# Fitting a minibinder to a Myxococcota peptidase M17 N-terminal domain protein

This site asks a binder to cover nonpolar side chains, pair with the backbone of a strand edge, and accommodate the arginines and glutamates scattered among them. The target is a peptidase M17 leucyl aminopeptidase N-terminal domain-containing protein from Myxococcota, and the binder is a 70-residue minibinder. All structures and outcomes here come from computation, not from measured binding.

Target sequence, possibly one domain of the protein: MAGPSFDPSGAVRFDLRNGAASDAKGKRVVLIPVEALSALGDGQRLALAMIGQATGQACGARVASRLGGDAGVRKASLEDVVSHLAGELAVAGLGMLHIERWGRALVCVLAQAPIADEAFLEATLSGALSSATGREVMCACMGAEGGQTKFFCGAAATADRVRTAVGEGKRPAEILASLQEGGAS

Starting binder: KVSLSEMFEGLGDDKDIFDVLFSDDFDWDKFWEIVEKRAKELGKTEEDLDIEPLEDSSDDGEDRYRIILR

Structure prediction before any mutation:
């Protein structure tokens, strides 16, 4: 059964009397200019990635909560989980998530991300998918083009192979083809 | 049209699409064999998947599609 559509109502609540903003689960949040986060780039990339992971984990936890917790997510469609995660990332201002099929491979795509640091984006998506699905998920950036960043998402060992192949200068199609050959060899 | 996830309904035995996708021994051919088997049970084919072709702007040679989210 198709789950509910993502509803952004009440995604952030403001309490001006107490100078507070909170997310839909009542967790305190703050608004930080994107330039301040981007400034952590080269000098404090690990800290930026840790912020990405925590932000992604919170997004994924809200997805799981909307879909009925672990039991509800296990019954949810991939499309429902990704659609709700896309909504949560959009509310957080982090970009537009969708999925593409390349030949036989599934590719996660994040468009119009204001913070383009690959470690940040990998940590954000890894945290989000892990929290939403209750599984260990690792995302590896395969490249960026036309305002879109493309990711493999899966088991950590496979994601590490993807990162290595990217570092060797392989193109996404070569990388995905090698995963299709090498998954069982 | 059917969604990709409808092909994974009824796997049973605590398996879901995420158990398949995020397995350490994940195999794209095995993944699509599951999809084809389920599609046959539903009287459908992979061509009935709810996907949208993307314009080919790449020299990579693989057909690319957007998965329709509901």
């Amino acid at each position: 059964m198709a789950g509910p559509s993502f509803d952004p109502s009440g995604a952030v609540r403001f309490d001006l009397r107490n100078g507070a903003a909170s997310d839909a689960k009542g967790k305190r949040v703050v608004l930080i200019p994107v330039e301040a986060l981007s400034a952590l780039g080269d000098g404090q990339r690990l800290a930026l990635a840790m912020i990405g992971q925590a932000t992604g984990q919170a997004c994924g936890a809200r997805v799981a909560s909307r879909l009925g917790g672990d039991a509800g997510v296990r019954k949810a469609s991939l499309e429902d989980v990704v659609s709700h995660l896309a909504g949560e990332l959009a509310v957080a201002g982090l970009g537009m998530l969708h999925i593409e099929r390349w030949g036989r491979a599934l590719v996660c795509v994040l468009a119009q991300a204001p913070i383009a640091d690959e470690a940040f984006l990998e940590a954000t998506l890894s945290g989000a998918l892990s929290s939403a699905t209750g599984r260990e998920v690792m995302c590896a950036c395969m490249g960026a083009e036309g305002g879109q960043t493309k990711f493999f998402c899966g088991a950590a060992a496979t994601a590490d192979r993807v990162r290595t192949a990217v570092g060797e200068g392989k193109r996404p199609a070569e990388i995905l083809a090698s995963l299709q050959e090498g998954g069982a060899s | 049209k059917v969604s990709l996830s409808e092909m994974f309904e009824g796997l049973g035995d605590d398996k879901d699409i995420f158990d398949v996708l995020f397995s350490d021994d994940f195999d794209w051919d095995k993944f699509w064999e599951i999809v084809e088997k389920r599609a046959k049970e539903l009287g459908k084919t992979e061509e009935d998947l709810d996907i949208e072709p993307l314009e080919d702007s790449s020299d990579d040679g693989e057909d690319r599609y957007r998965i329709i989210l509901r």

Each candidate is made from, and compared with, the parent sequence, meaning the best design so far. Substitutions are always in the binder.

## 1. F18V/I67W

Binder F18, in helix 2, lies against target L78, V81, T133 and R135. Binder I67, in strand 2, contacts target I99 and pairs with its backbone.

Together the substitutions are expected to hurt, and both are dropped. The candidate has no reliable bound arrangement. Valine may underfill one spot or tryptophan may crowd the other, but the pair cannot tell us which.

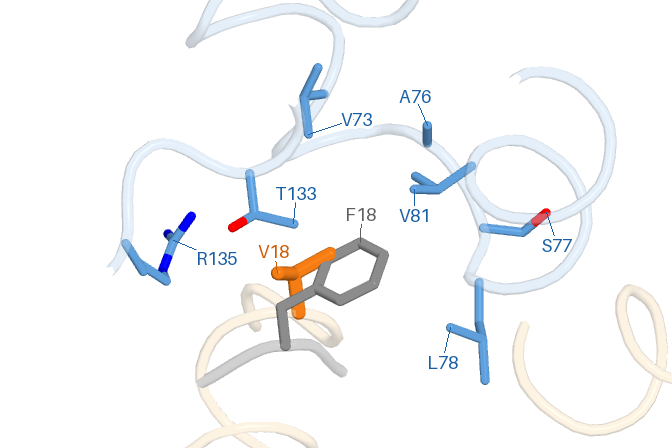
F18V near target L78, V81, T133 and R135, with the old side chain gray, the new one orange and target residues blue. These views use one predicted model apiece and draw its polar contacts as dashes; the text goes by what most predictions agree on, which may be fewer bonds.

## 2. D27S

Binder D27 sits in the loop before helix 3 and has no consistent target contact.

Predicted binding is stronger, so D27S enters the parent sequence. Serine grazes target L179, Q180 and E181. Binder W28 gains packing and a backbone hydrogen bond with target L179, and binder F22 reaches target R135, although binder D29 loses its salt bridge to target R104. Removing a negative charge near target E181 may let the loop settle closer.

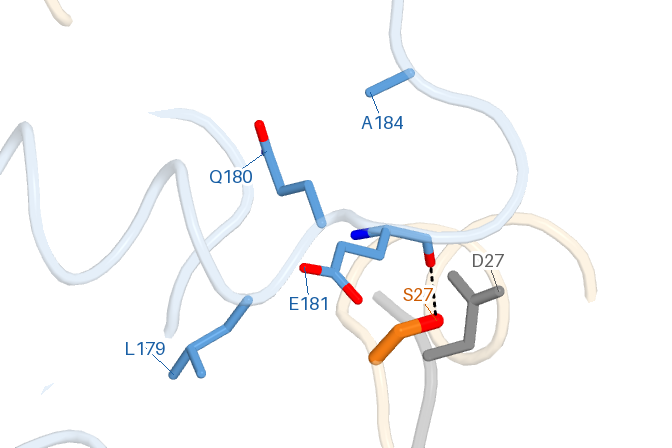
D27S beside target L179, Q180 and E181.

## 3. F26I

In the same loop, binder F26 rests against target F152.

The candidate is a much poorer predicted binder and cannot be placed with confidence, so F26 stays. Isoleucine is still hydrophobic, but its short, branched shape probably cannot reproduce the contact between two aromatic rings.

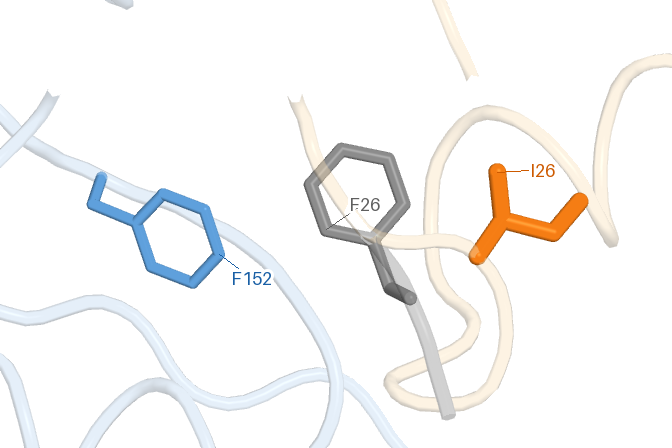
F26I with target F152.

## 4. W32D

Binder W32, in helix 3, lies along target R101 and R104 and hydrogen-bonds to the latter's backbone.

Aspartate is predicted to destabilize the complex severely and is not kept. No dependable pose emerges. An acid might seem a natural partner for arginines, but these probably favor the broad indole face, and aspartate also tends to weaken helices.

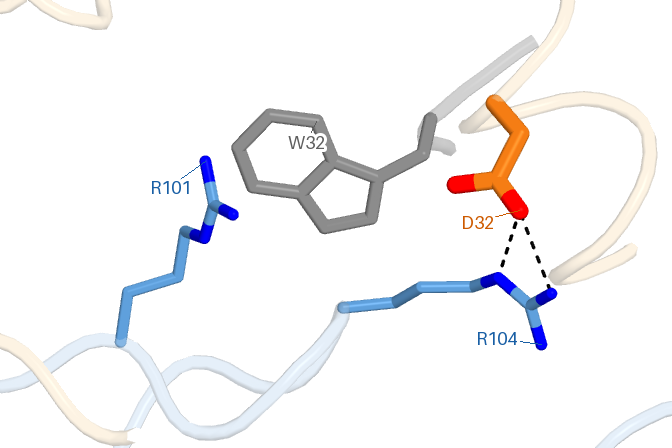
W32D with target R101 and R104.

## 5. F26Y

This substitution adds a hydroxyl to the binder ring that contacts target F152.

Predicted binding is far weaker, with no well-defined complex, and the parent sequence stands. The hydroxyl may lack room or a hydrogen-bond partner. Taken with F26I, this suggests that the position needs both the shape of phenylalanine and its nonpolar tip.

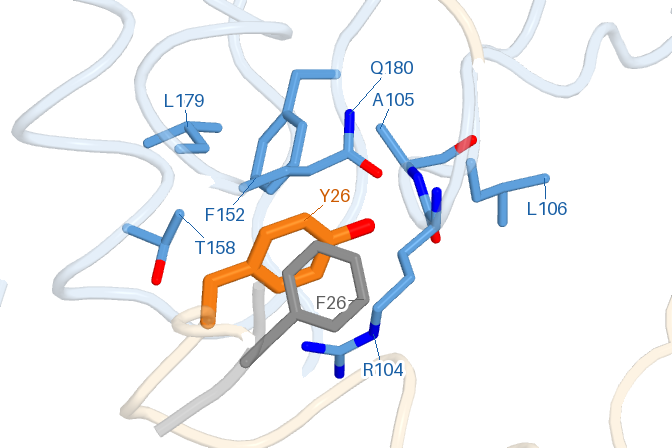
F26Y among target L106, F152, T158 and L179.

## 6. D29N/E62Q

Binder D29, in helix 3, contacts target Q180, while binder loop residue E62 touches target W102.

Turning both acids into amides is predicted to be harmless but no real help, and neither is carried forward. Binder N29 hydrogen-bonds to target Q180 and E181, and binder Q62 touches target W102 and G103. Binder D14 loses a backbone hydrogen bond to target R74. Neither charge seems essential, and the new polar contacts may merely replace ones with water.

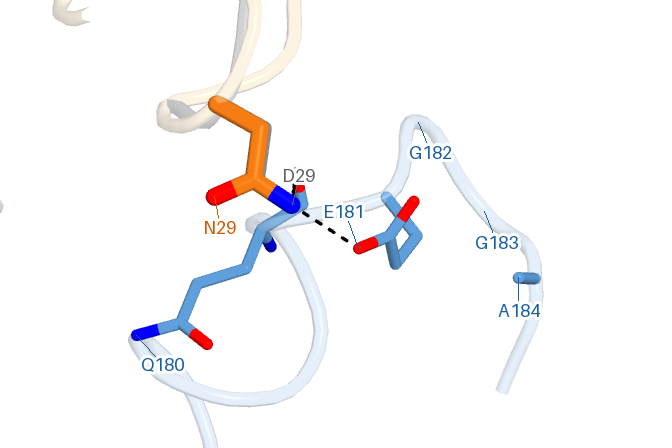
D29N beside target Q180, E181 and G182.

## 7. L54G/Y65H

Binder L54, in a loop, leans on target E100. Binder Y65, in strand 2, meets target R101 through both packing and a backbone hydrogen bond.

This pair is expected to hurt badly and is discarded. The binder's placement becomes uncertain. Glycine removes a side chain and may loosen the loop, while histidine offers the arginine a smaller ring. Either could be responsible.

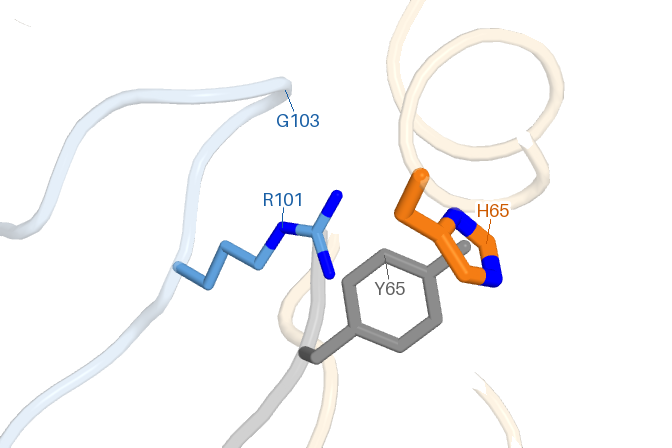
Y65H with target R101 and G103.

## 8. W28F

Binder W28, early in helix 3, nestles among target R104, A105, L106, L179 and Q180, with a backbone hydrogen bond to L179.

Predicted binding is about the same, so the parent sequence is retained. Phenylalanine preserves those contacts and adds target F152 and L176. Among other shifts, binder D29 regains its salt bridge to target R104 but nears the like-charged E181, and binder D60 loses its bridge to target R171. The full indole appears unnecessary here.

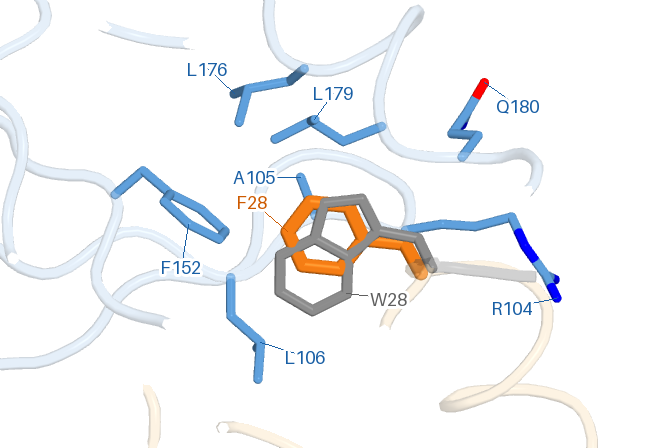
W28F among target R104, L106, F152, L176 and L179.

## 9. W28I/I51F

Binder W28 again starts between target R104, A105 and L106 on one side and L179 and Q180 on the other. Binder I51, in strand 1, only brushes target R101.

The result is a better predicted binder, and both substitutions join the parent sequence. Binder I28 gives up target L106 but keeps the other neighbors and forms backbone hydrogen bonds with target L179 and Q180. Binder F51 now lies against target R101, while binder F22 and R70 pick up target T133 and A2, respectively. The gain could come from a ring covering the arginine, a closer backbone fit at position 28, or both.

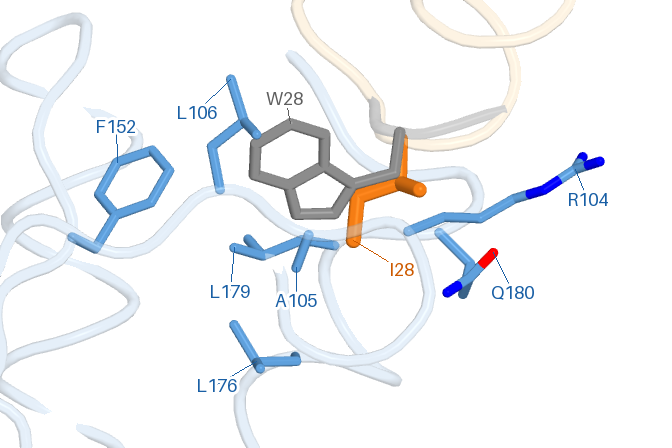
W28I among target R104, A105, L106, L179 and Q180.

## 10. D59Q

Binder D59 is a loop residue with no lasting contact to the target.

Glutamine is predicted to be neutral and is not adopted. It finds no steady partner either, which fits a position facing solvent. Binder R70 loses its contacts with target A2 and S83, suggesting that they contribute little.

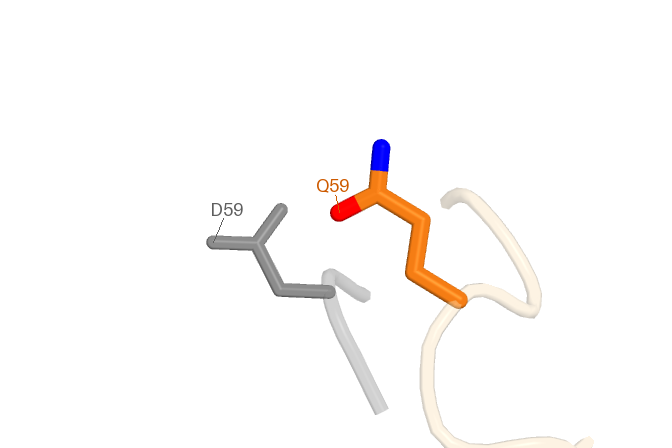
D59Q, with no target residue near enough to be drawn.

## 11. I28N

Binder I28 contacts target R104, A105, L179 and Q180 and makes backbone hydrogen bonds with the last two.

Asparagine is predicted to be very harmful, leaving no trustworthy pose, so I28 remains. The two residues are similar in size, and tryptophan and phenylalanine are also accommodated here. The likely problem is burying a polar amide where nonpolar packing is needed.

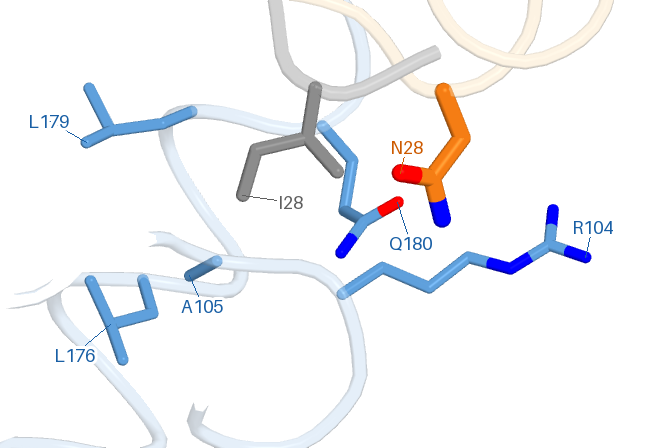
I28N with target R104, A105, L176, L179 and Q180.

## 12. I67L

Binder I67 touches target I99 and pairs with its backbone along the strand edge.

Leucine is predicted to stabilize the complex, and this candidate becomes the parent sequence. It keeps both interactions and also reaches target L78 and E79. Moving the branch point farther from the backbone apparently fills the space toward that helix. This seems to outweigh the backbone hydrogen bonds lost from binder D14 to target R74 and from binder R70 to target S83.

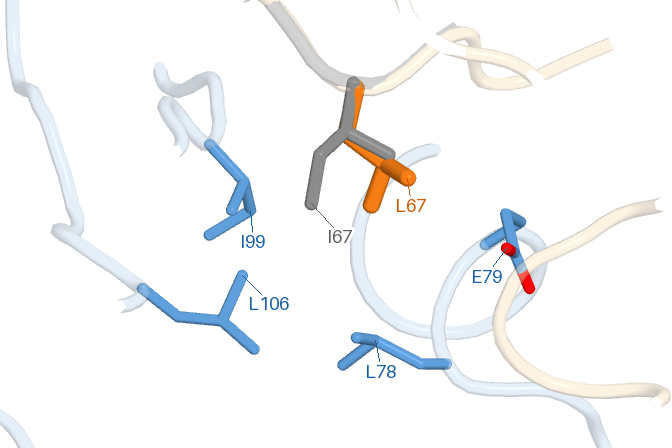
I67L among target L78, E79, I99 and L106.

## 13. D16L

Binder D16, in the loop before helix 2, forms a salt bridge with target R135.

With leucine, predicted binding is much weaker, and D16 is retained. No clear binding mode remains. The substitution probably costs a useful charge pair and leaves a greasy side chain in polar surroundings.

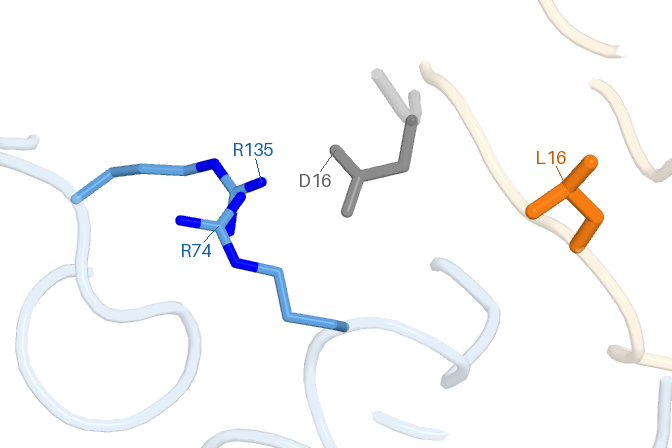
D16L with target R74 and R135.

## 14. S23F

Binder S23, just after helix 2, makes only glancing contact with target A155.

Phenylalanine is expected to hurt greatly and is left out. With no reliable model of the complex, the cause is uncertain, but a large ring may crowd the interface or distort the loop carrying binder F26.

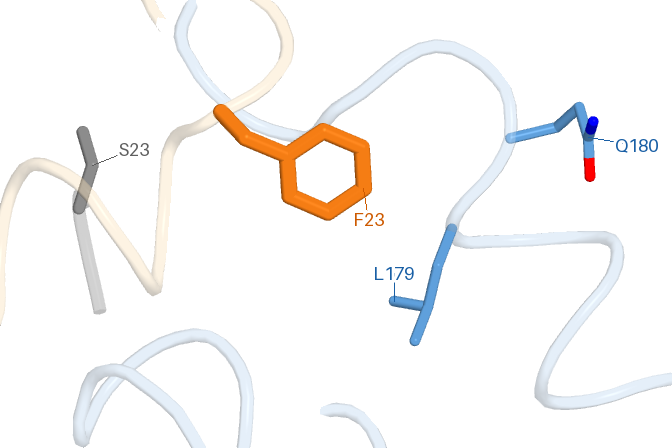
S23F with target L179 and Q180.

## 15. S27H/I28L

Binder S27 now rests against target E181, while binder I28 contacts target R104, A105, L179 and Q180.

This is a far poorer predicted binder without a settled pose, so neither substitution is kept. Histidine may be too bulky for the close approach of the loop, or leucine may have an unsuitable shape despite being nonpolar. The pair does not separate these explanations.

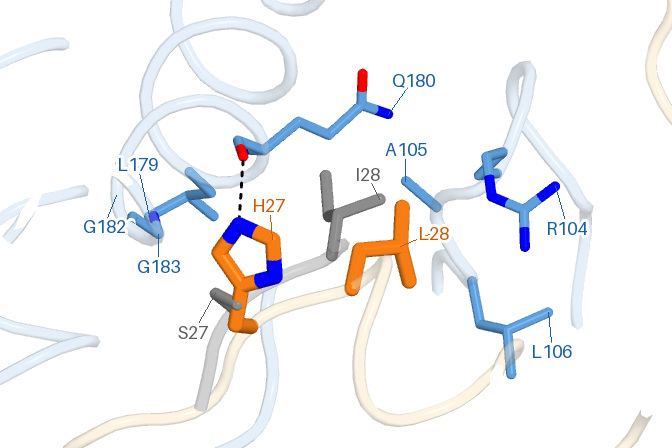
S27H/I28L near target R104, A105, L106, L179 and Q180.

## 16. F18V

Binder F18 still covers target L78, V81, T133 and R135, and this time it is changed alone.

Valine is predicted to destabilize the complex sharply, and the parent sequence keeps F18. No convincing pose is found, presumably because valine is too short to span the patch. F18V could therefore explain the result of candidate 1, though that does not clear I67W.

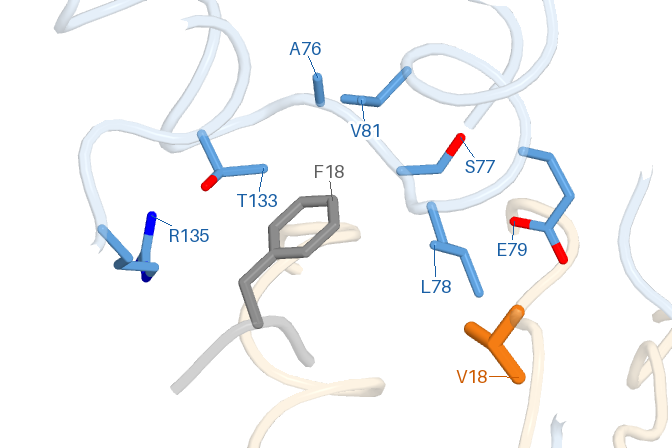
F18V among target L78, V81, T133 and R135.

## 17. D63A

Binder D63, just before strand 2, forms a backbone-to-backbone hydrogen bond with target G103.

Predicted binding is essentially unchanged, and so the parent sequence stays as it is. Alanine makes the same bond, which needs no particular side chain and likely explains the tolerance. The salt bridge from binder D60 to target R171 disappears at no evident cost.

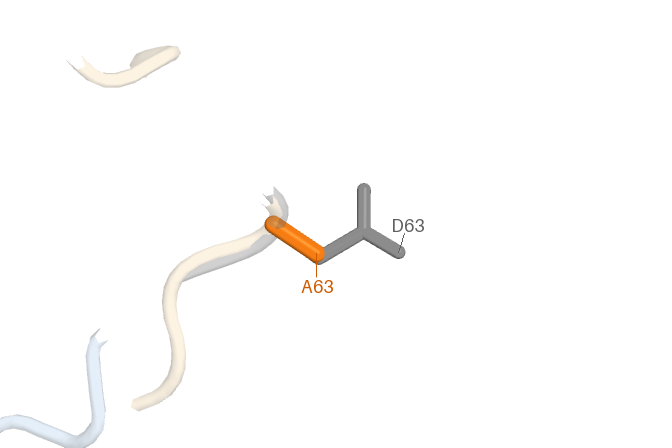
D63A, with no target residue near enough to be drawn.

## 18. E6I

Binder E6, in helix 1, has no persistent partner on the target.

Isoleucine is predicted to be highly harmful and is not carried forward. The binder can no longer be placed reliably, and the contacts do not explain why. One possibility is a disturbance of helix 1, whose L4 and S5 hydrogen-bond to target E79.

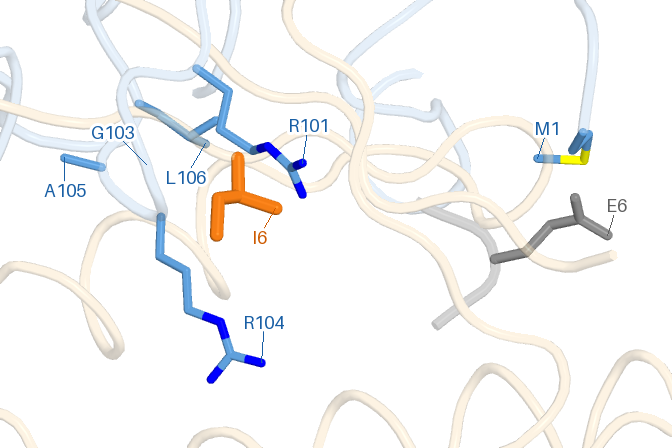
E6I with target M1, R101, R104 and L106.

## The resulting design and what the target wants

The best design is candidate 12, which carries D27S/W28I/I51F/I67L and is a far better predicted binder than the start.

Final sequence: KVSLSEMFEGLGDDKDIFDVLFSDDFSIDKFWEIVEKRAKELGKTEEDLDFEPLEDSSDDGEDRYRLILR

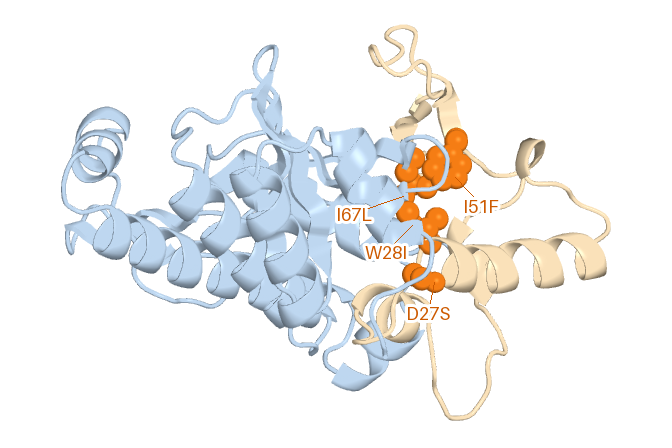
The whole final complex, with the target pale blue, the binder pale orange and side chains that differ from the start as orange spheres.

The predictions favor aromatic side chains at the main anchors: binder F18 over target L78 and V81, binder F26 by target F152, and binder W32 along target R101 and R104. Binder F51 and Y65 also cover target R101, although neither is tested alone. Along the strand edge, the models pair the backbones of binder positions 63, 65 and 67 with target G103, R101 and I99, and they prefer leucine to isoleucine at 67.

Near target L179 to E181, the predictions favor small, neutral serine at binder position 27 and a hydrophobic residue at 28, where tryptophan, phenylalanine and isoleucine (tested alongside F51) all fit. They also favor an acid at binder position 16, facing target R135, whereas the charges at binder positions 29, 59, 62 and 63 appear dispensable.

The predictions argue against replacing the anchor rings with small side chains, adding a hydroxyl at binder position 26, or putting asparagine at 28 or a large ring at 23. They also disfavor S27H/I28L and E6I, the latter a reminder that a position without target contacts is not necessarily free to change.